# Designing a minibinder against pyridoxine/pyridoxamine 5'-phosphate oxidase

The surface this binder covers runs from the target's N-terminal helix across a second helix and a neighbouring strand to a helix and loop farther along the chain, mixing nonpolar patches with charged side chains. The target is pyridoxine/pyridoxamine 5'-phosphate oxidase from Leptospira borgpetersenii serovar Hardjo-bovis, and the binder is a helical protein of 68 residues.

Target sequence: MNSKISEIRKNYSLSSLDIGDIGDDPISFFQKWFEEAVLSEVLEVNAMTLATATKDGKPNARIVLLKEILEDSFVFYTNYESKKGRELEENPRACLVFFWSELERQVRIEGGVKKVSREESNVYFHSRPRGSQIGAVVSPQSYEIPNRKFLEERFEEFSKLYEGKEVDLPNHWGGYAVHPNRIEFWQGRSSRLHDRIVFEKDTDSSWKKFRVAP

Starting binder: QKAPEYTKEEGKEIFEYFFFKKFGRNPTQDQIDYFKKNFSIKGKKLTLSKLLLLIMFVLIDLKEMMNQ

Here is the predicted structure of the unmutated complex.
């Protein structure tokens, strides 16, 4: 038995959500819930819905993977020329949704979006397996392609082309950081009296927290 | 209160646990080295949330690399 993981699990035996216990930093509390979800073996804990909208309000959404939790933001990586990338360029606002059904928990994160630096994107890109790097180069994400064989042939072609060489970070690939101004924690409870605790940034960048009706 | 931090070797122990849960066998030394390389890119010590997020990415990467 892995003694380190057993020690960690003992520390996470409590799971009640209460406004008095939640603290004043919603990112720290998100990290607590994230840890509990991983330790509870929730499937695909870092999968999140990314909601975007055009400037005139046409919504769109898809699943992306959380790659990093920073002191002030949540990071994912993508093709900047994809549909989500074009929408974020036009309207740099997003909502992230985590649903951990095994724990009856949801987290909603609303905020503005900024690109991660090219230097940071480059470090992340080259930390990935080579196949993933080549996949990022060959895929015209969100654009029409004739068939699956098109991708398979391009992948093999570029694998040969880059054999023995470093794959350069594509200009159209990198990270986005979502800087939250509102985070809602939702805990399912019996009798439909669910807990919903909201953190909202004030004009001075501090967080206020309050409960809302289910 | 200051969140606990984990060294690379403590992280390795936790990585081995989750690797076994996902794949039903222990990681090879090459797979451990891949984890350690990615850990080092992040820093000398990591909080639990950062460590667990890193482990999840490393497991996805390793699954892709183990394609038949």
């Amino acid at each position: 038995m892995n003694s380190k993981i057993s020690e960690i699990r003992k520390n996470y035996s409590l799971s009640s959500l209460d406004i008095g216990d939640i603290g004043d930093d919603p990112i720290s509390f998100f990290q607590k819930w994230f840890e509990e979800a991983v330790l509870s073996e929730v499937l695909e804990v870092n999968a999140m819905t990314l909601a975007t909208a055009t400037k005139d309000g046409k919504p769109n959404a898809r699943i992306v993977l959380l790659k990093e939790i920073l002191e002030d933001s949540f990071v994912f990586y993508t093709n900047y020329e994809s549909k989500k990338g074009r929408e974020l360029e036009e309207n740099p606002r997003a909502c992230l949704v985590f649903f951990w059904s095994e724990l009856e928990r949801q987290v909603r994160i609303e905020g503005g979006v900024k690109k991660v630096s090219r230097e940071e994107s480059n470090v992340y890109f080259h930390s990935r397996p080579r196949g993933s790097q080549i996949g990022a180069v060959v895929s015209p994400q969100s654009y029409e392609i004739p068939n699956r064989k098109f991708l398979e042939e391009r992948f093999e072609e570029f694998s040969k082309l880059y054999e023995g060489k470093e794959v350069d970070l594509p200009n159209h690939w990198g990270g986005y950081a979502v800087h939250p101004n509102r985070i809602e924690f939702w805990q399912g409870r019996s009798s439909r009296l669910h807990d919903r605790i909201v953190f909202e940034k004030d004009t001075d960048s501090s967080w206020k927290k309050f409960r809302v009706a289910p | 209160q200051k969140a606990p931090e984990y060294t690379k070797e403590e992280g390795k122990e936790i990585f081995e646990y989750f690797f076994f849960k996902k794949f039903g066998r222990n990681p090879t030394q090459d797979q451990i080295d891949y984890f350690k390389k990615n850990f080092s890119i992040k820093g000398k010590k990591l909080t639990l949330s950062k460590l667990l997020l890193l482990i999840m990415f490393v497991l996805i990467d390793l699954k892709e690399m183990m394609n038949q």

All structures and binding outcomes here come from a model, and none has been measured. Each round makes one replacement in the binder and compares the result with the baseline, the best design up to that point.

## Round 1: M56Q

What is the binding verdict on M56Q? Favorable: the model predicts stronger binding.

In the binder's third helix, Met56 rests against the target's Val45 and Asn46. Gln56 leans on the target's Val38 instead, and binder Asn38 gains a hydrogen bond to target Arg128. A polar side chain of similar length may suit this partly polar site better. M56Q joins the baseline.

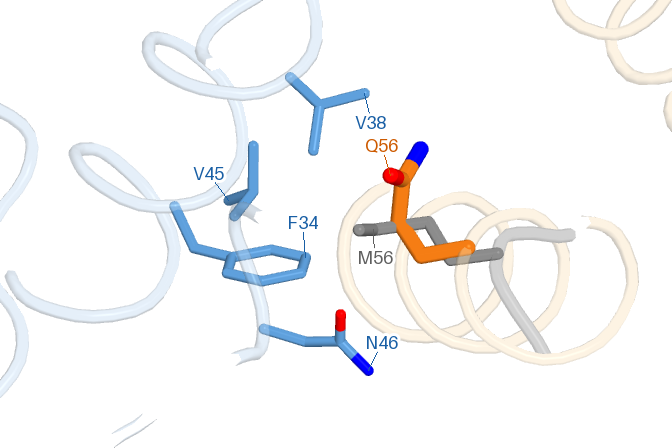
M56Q beside target Val38, Val45 and Asn46, with the old side chain gray, the new one orange and target residues blue. Only one of the repeated predictions is pictured each time, with dashes for its possible hydrogen bonds; the discussion ignores those that don't recur across predictions.

## Round 2: D61V

Is the D61V variant a weaker or stronger partner for the target? Weaker, the prediction suggests.

Asp61, farther along the third helix, forms a salt bridge with target Arg128 and touches target Pro129. Valine keeps the proline contact but has no charge to offer the arginine, which probably explains the decline. Binder Asn38 also loses its bond to that arginine. Asp61 stays.

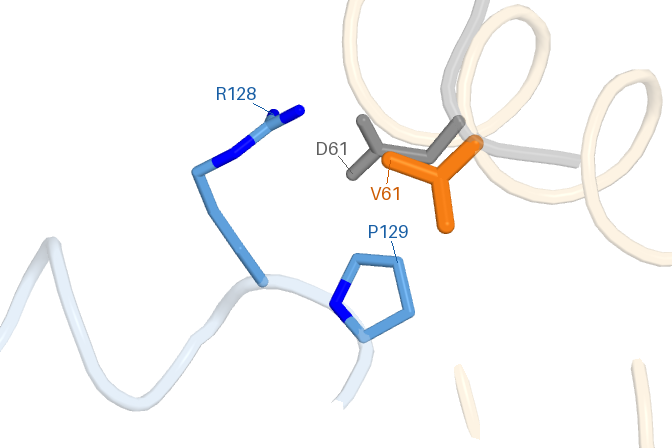
D61V with target Arg128 and Pro129.

## Round 3: L52I

What does L52I do to the interaction with the target? It is predicted to loosen it greatly.

Leu52, in the third helix, lies against the target's Glu35 and Val38; isoleucine trades Glu35 for Phe34. Elsewhere, binder Asn38 and Ser49 lose hydrogen bonds, and binder Lys42 comes near the like-charged target Lys67. Isoleucine branches close to the backbone, which may unsettle how the helix sits. Leucine is kept.

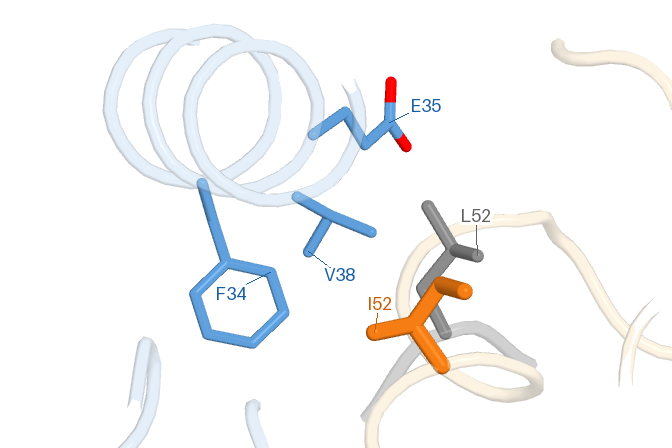
L52I with target Phe34, Glu35 and Val38.

## Round 4: K50E

Does K50E weaken or strengthen binding to the target? It weakens binding in the model.

From the third helix, Lys50 makes a salt bridge with target Glu68 and a hydrogen bond to the backbone of target Ile69. Glutamate holds no lasting contact. Both interactions need a positive, hydrogen-donating group, and an acid would probably be repelled by Glu68. The baseline retains Lys50.

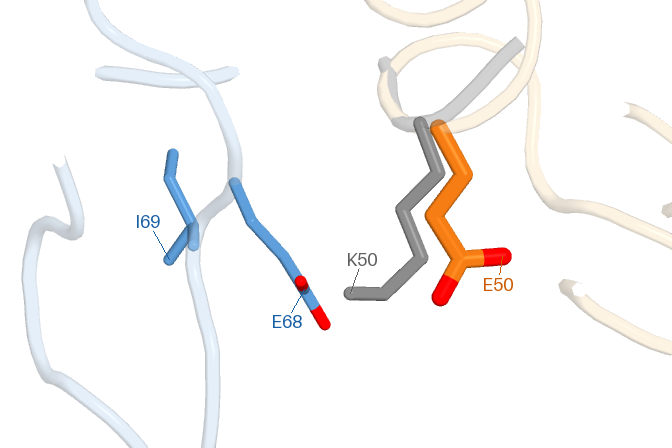
K50E with target Glu68 and Ile69.

## Round 5: D61R

Does the D61R variant bind the target less or more avidly than the baseline? Far less avidly, according to the prediction.

The binder's salt bridge to target Arg128 disappears. Arg61 reaches target Tyr124 and hydrogen-bonds to it, but brings positive charge close to the target's Lys67 and Arg128. Repulsion on top of a lost attraction would explain why this costs more than valine. Asp61 remains.

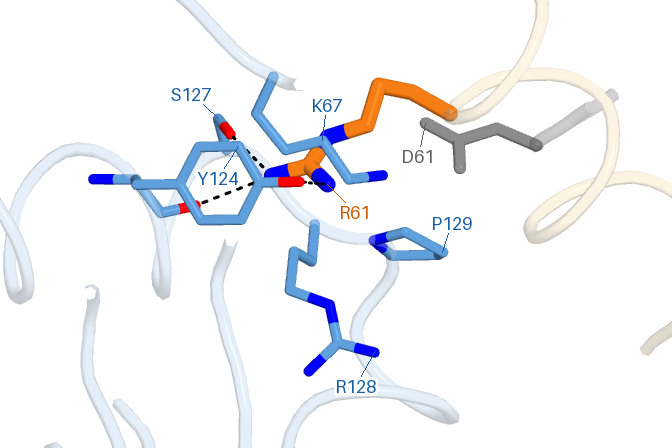
D61R with target Lys67, Tyr124, Arg128 and Pro129.

## Round 6: L53I

Is it correct to say that L53I outperforms the baseline in binding the target? No, it is predicted to underperform.

Leu53, midway along the third helix, nestles among the target's Phe34, Asn46, Leu66, Lys67 and Glu68. Isoleucine keeps Phe34 and Lys67 and reaches Ile69, but lets go of the others. The isomers are equally large, so shape seems to matter here. Leu53 is retained.

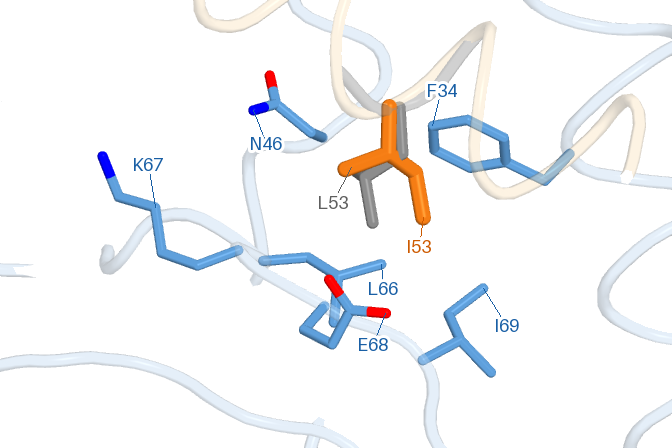
L53I with target Phe34, Asn46 and Leu66 through Ile69.

## Round 7: F57N

How does the binding verdict fall for F57N? Favorably, with stronger binding expected.

Phe57, in the third helix, lies against the target's Lys67 and Arg128. Asparagine still touches Lys67 and hydrogen-bonds to it, to target Asn46 and to the backbone of target Leu66. Binder Ile60 also meets target Leu65, while binder Asn38 releases Arg128. The small amide apparently satisfies polar groups that a phenyl ring cannot. F57N is carried forward.

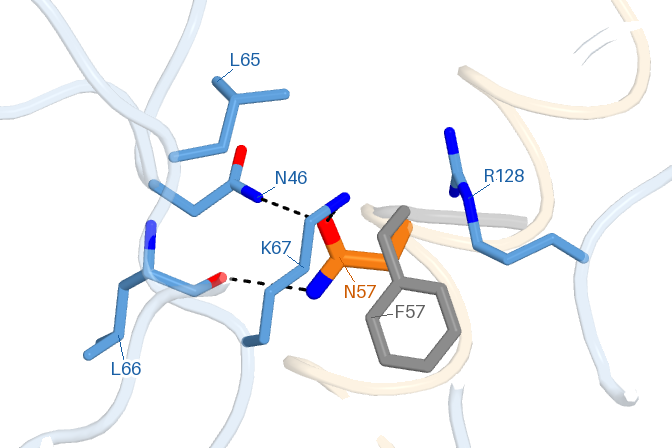
F57N with target Asn46, Leu66, Lys67 and Arg128.

## Round 8: F18V

Does F18V make the binder a weaker or stronger partner? A weaker one, it appears from the model.

Phe18 extends from the binder's first helix to the target's Ile5 and Val38, linking nonpolar patches on separate helices. Valine stays in touch with neither and is probably too short to cover them. The baseline keeps Phe18.

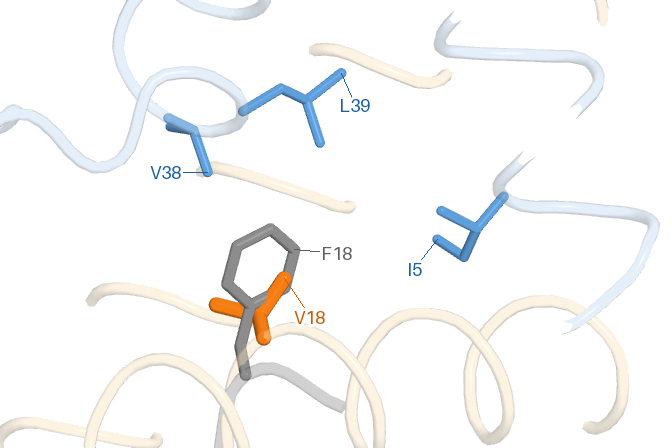
F18V with target Ile5, Val38 and Leu39.

## Round 9: E10Q

What happens to the interaction with E10Q? Nothing notable; it is predicted to hold.

Glu10, in the first helix, forms a salt bridge with target Lys4, whereas neutral glutamine only grazes that lysine. Charge pairs at the edge of an interface compete with water and often contribute little, which may be the case here. With no gain, Glu10 stays.

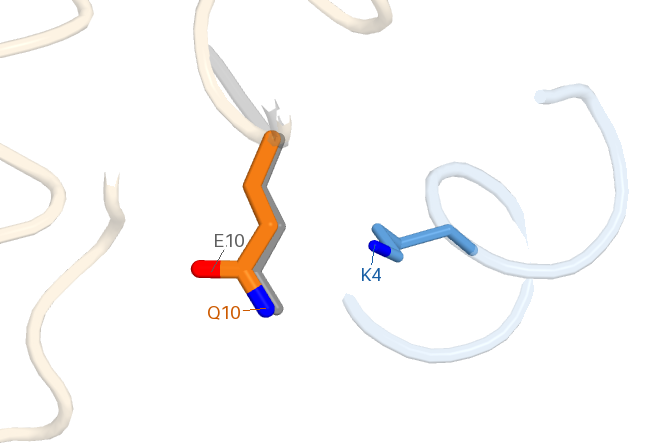
E10Q with target Lys4.

## Round 10: L52F

Does L52F strengthen or weaken binding? Neither; predicted binding is steady.

Phenylalanine preserves leucine's contacts with the target's Glu35 and Val38 and extends to Leu39, while binder Tyr34 slips off target Pro129. Since the larger ring is tolerated, isoleucine's trouble probably came from its branching near the backbone rather than a lack of room. Leu52 remains.

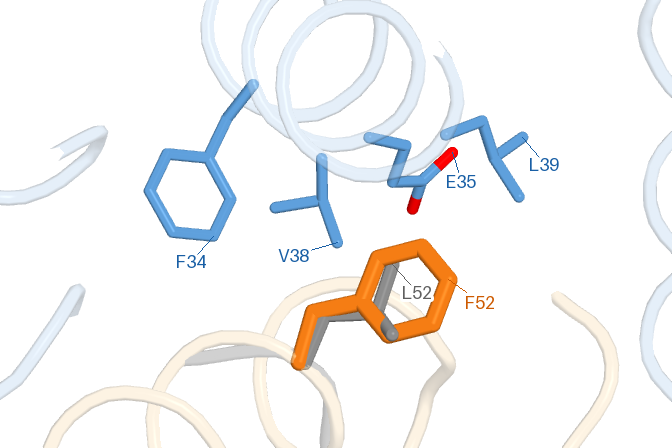
L52F with target Glu35, Val38 and Leu39.

## Round 11: L53Y

Compared with the baseline, how avidly does the L53Y variant bind? Much less avidly, the model predicts.

Tyrosine still touches the target's Phe34, Leu66 and Ile69 but gives up leucine's contacts with Asn46, Lys67 and Glu68. Binder Lys50 also loses its salt bridge and its backbone hydrogen bond to the target. The ring seems too bulky for this site, disturbing a useful neighbour as well. Leu53 is kept.

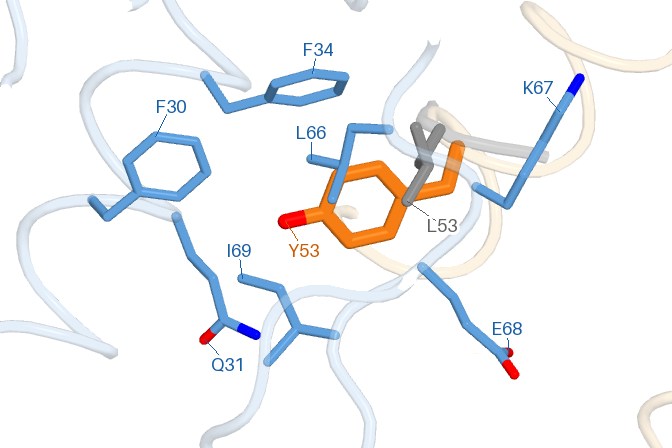
L53Y with target Phe34 and Leu66 through Ile69.

## Round 12: N57R

Would it be fair to say that N57R outperforms the baseline? No, its predicted binding is weaker.

Arginine lies against the target's Lys67 and Tyr124 but makes none of asparagine's hydrogen bonds. Binder Asp61 loses its salt bridge to target Arg128, and binder Ile60 leaves target Leu65. Taken with phenylalanine, this suggests that the site needs a short polar group, and that polarity alone is not enough. Asn57 stays.

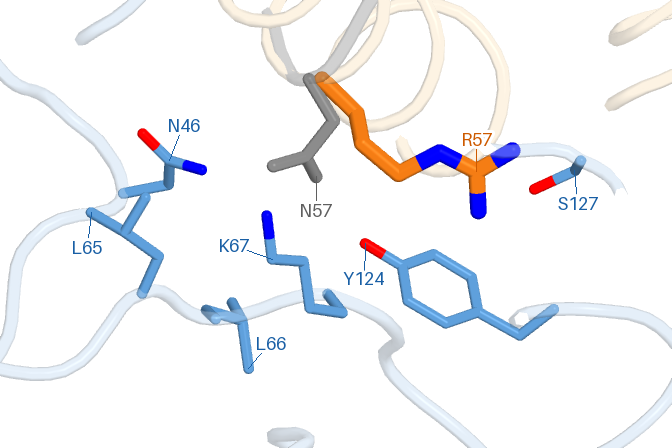
N57R with target Asn46, Leu66, Lys67 and Tyr124.

## Round 13: S49F

What is the verdict on S49F? Favorable: binding is predicted to strengthen.

Ser49, early in the third helix, hydrogen-bonds to target Gln31 and touches both it and Glu35. Phenylalanine gives up that bond, keeps the binder's backbone hydrogen bond to Glu35, and spreads onto the target's Phe30, Phe34 and Ile69. Burying this nonpolar patch probably outweighs the lost bond and some lost packing by binder Leu53. S49F enters the baseline.

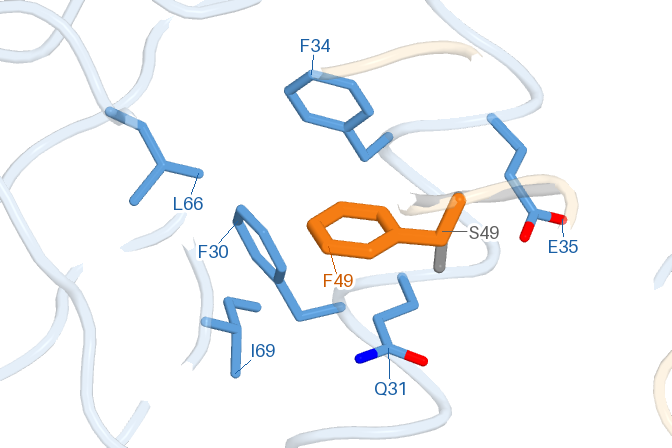
S49F with target Phe30, Gln31, Phe34, Glu35 and Ile69.

## Round 14: I60T

Is the I60T variant a stronger or weaker partner? Apparently neither, going by the prediction.

Ile60, in the third helix, touches target Leu65, and the smaller, more polar threonine does too. That shared contact may be all the position needs. A new salt bridge between binder Lys22 and target Glu44 brings no evident net benefit. Ile60 is retained.

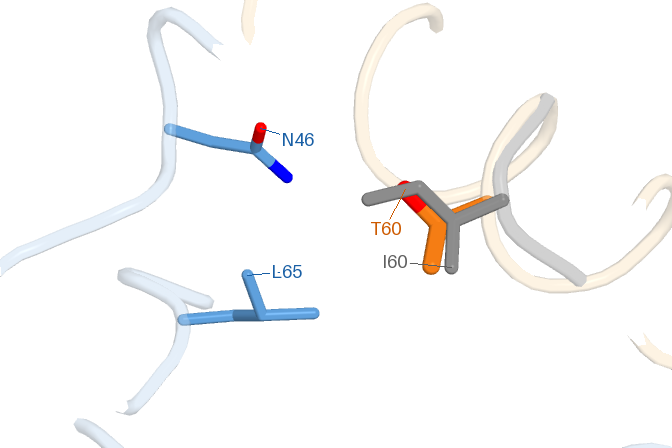
I60T with target Asn46 and Leu65.

## Round 15: K37Q

What does K37Q do to the interaction? The modelled interaction holds essentially unchanged.

Lys37, in the binder's second helix, merely brushes the target's His126 and Ser127, and glutamine makes no persistent contact. There seems to be little to lose at this peripheral position. The baseline keeps Lys37.

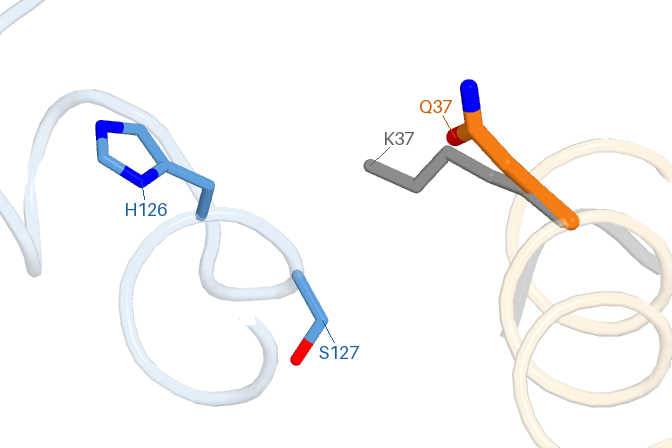
K37Q with target His126 and Ser127.

## Round 16: Y34R

Does Y34R weaken or strengthen binding? Neither, as far as the model can tell.

Tyr34, also in the second helix, hydrogen-bonds to the backbone of target Ser127 and rests on target Pro129. Arginine reproduces both interactions, so reach and a hydrogen-bond donor may matter more here than an aromatic ring. Tyr34 remains.

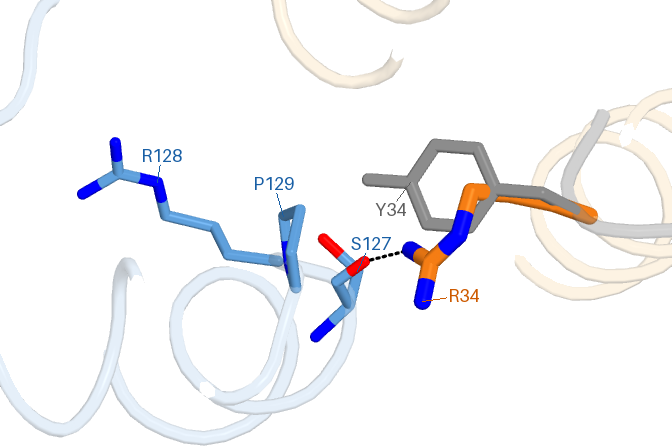
Y34R with target Ser127, Arg128 and Pro129.

## Round 17: E13P

Does the E13P variant bind less or more avidly than the baseline? About equally avidly, by prediction.

Glu13, in the first helix, makes a backbone hydrogen bond to target Asn2. Proline has no stable target contact, and binder Glu10 loses its salt bridge to target Lys4. Proline usually strains a helix, and the contacts do not explain why it is tolerated, though the result agrees with E10Q. Glu13 stays.

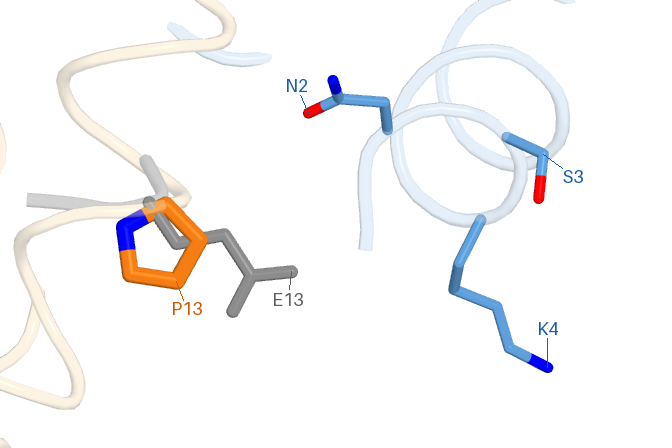
E13P with target Asn2, Ser3 and Lys4.

## Round 18: D61E

Is it correct that D61E outperforms the baseline? No, predicted performance is on par.

Like aspartate, the longer glutamate pairs with target Arg128 and touches target Pro129. Binder Asn38 gains a hydrogen bond to Arg128, while binder Tyr34 loses its bond to target Ser127. Alongside valine and arginine, this points to negative charge as the requirement, with some freedom in length. Asp61 is kept.

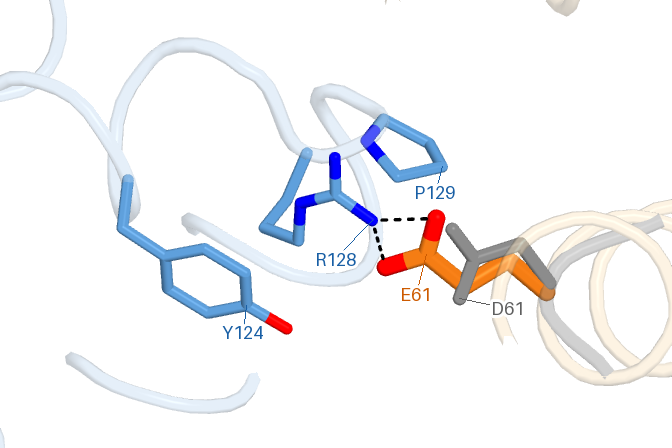
D61E with target Tyr124, Arg128 and Pro129.

## The resulting design

The best design carries S49F, M56Q and F57N. It is predicted to bind far better than the starting binder, and the model is confident about its interface.

Final binder: QKAPEYTKEEGKEIFEYFFFKKFGRNPTQDQIDYFKKNFSIKGKKLTLFKLLLLIQNVLIDLKEMMNQ

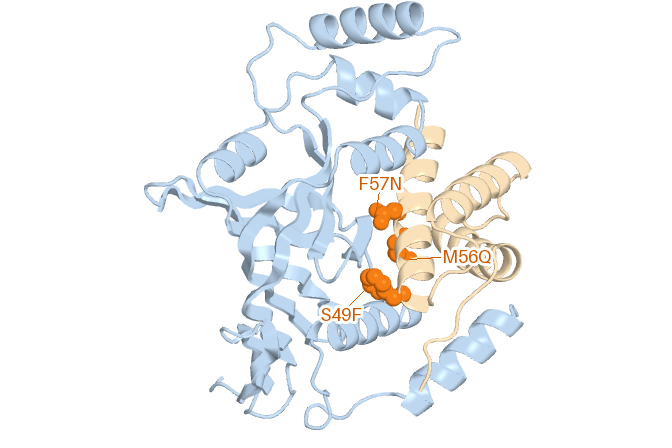
The whole final complex, with the target pale blue, the binder pale orange and side chains that differ from the start as orange spheres.

## What this target wants from a binder

The predictions favor an interface carried mainly by the binder's third helix, supported by Phe18 from the first. They reward large nonpolar side chains at binder position 49, over the target's Phe30, Phe34 and Ile69, and at 18, across its Ile5 and Val38. Position 53 does best with leucine, while 52 accepts leucine or phenylalanine.

Near the target's Asn46 and Lys67, the model prefers amides: glutamine at binder position 56 and a hydrogen-bonding asparagine at 57. It also favors complementary charges, with lysine at 50 facing target Glu68 and either acid at 61 facing target Arg128. Binder positions 10, 13, 34, 37 and 60 each tolerate the one replacement tried.

The predictions argue against reversing the charge at binder position 50 or 61, removing it at 61, shrinking Phe18, placing isoleucine at 52 or 53, and crowding 53 or 57 with a bulky side chain.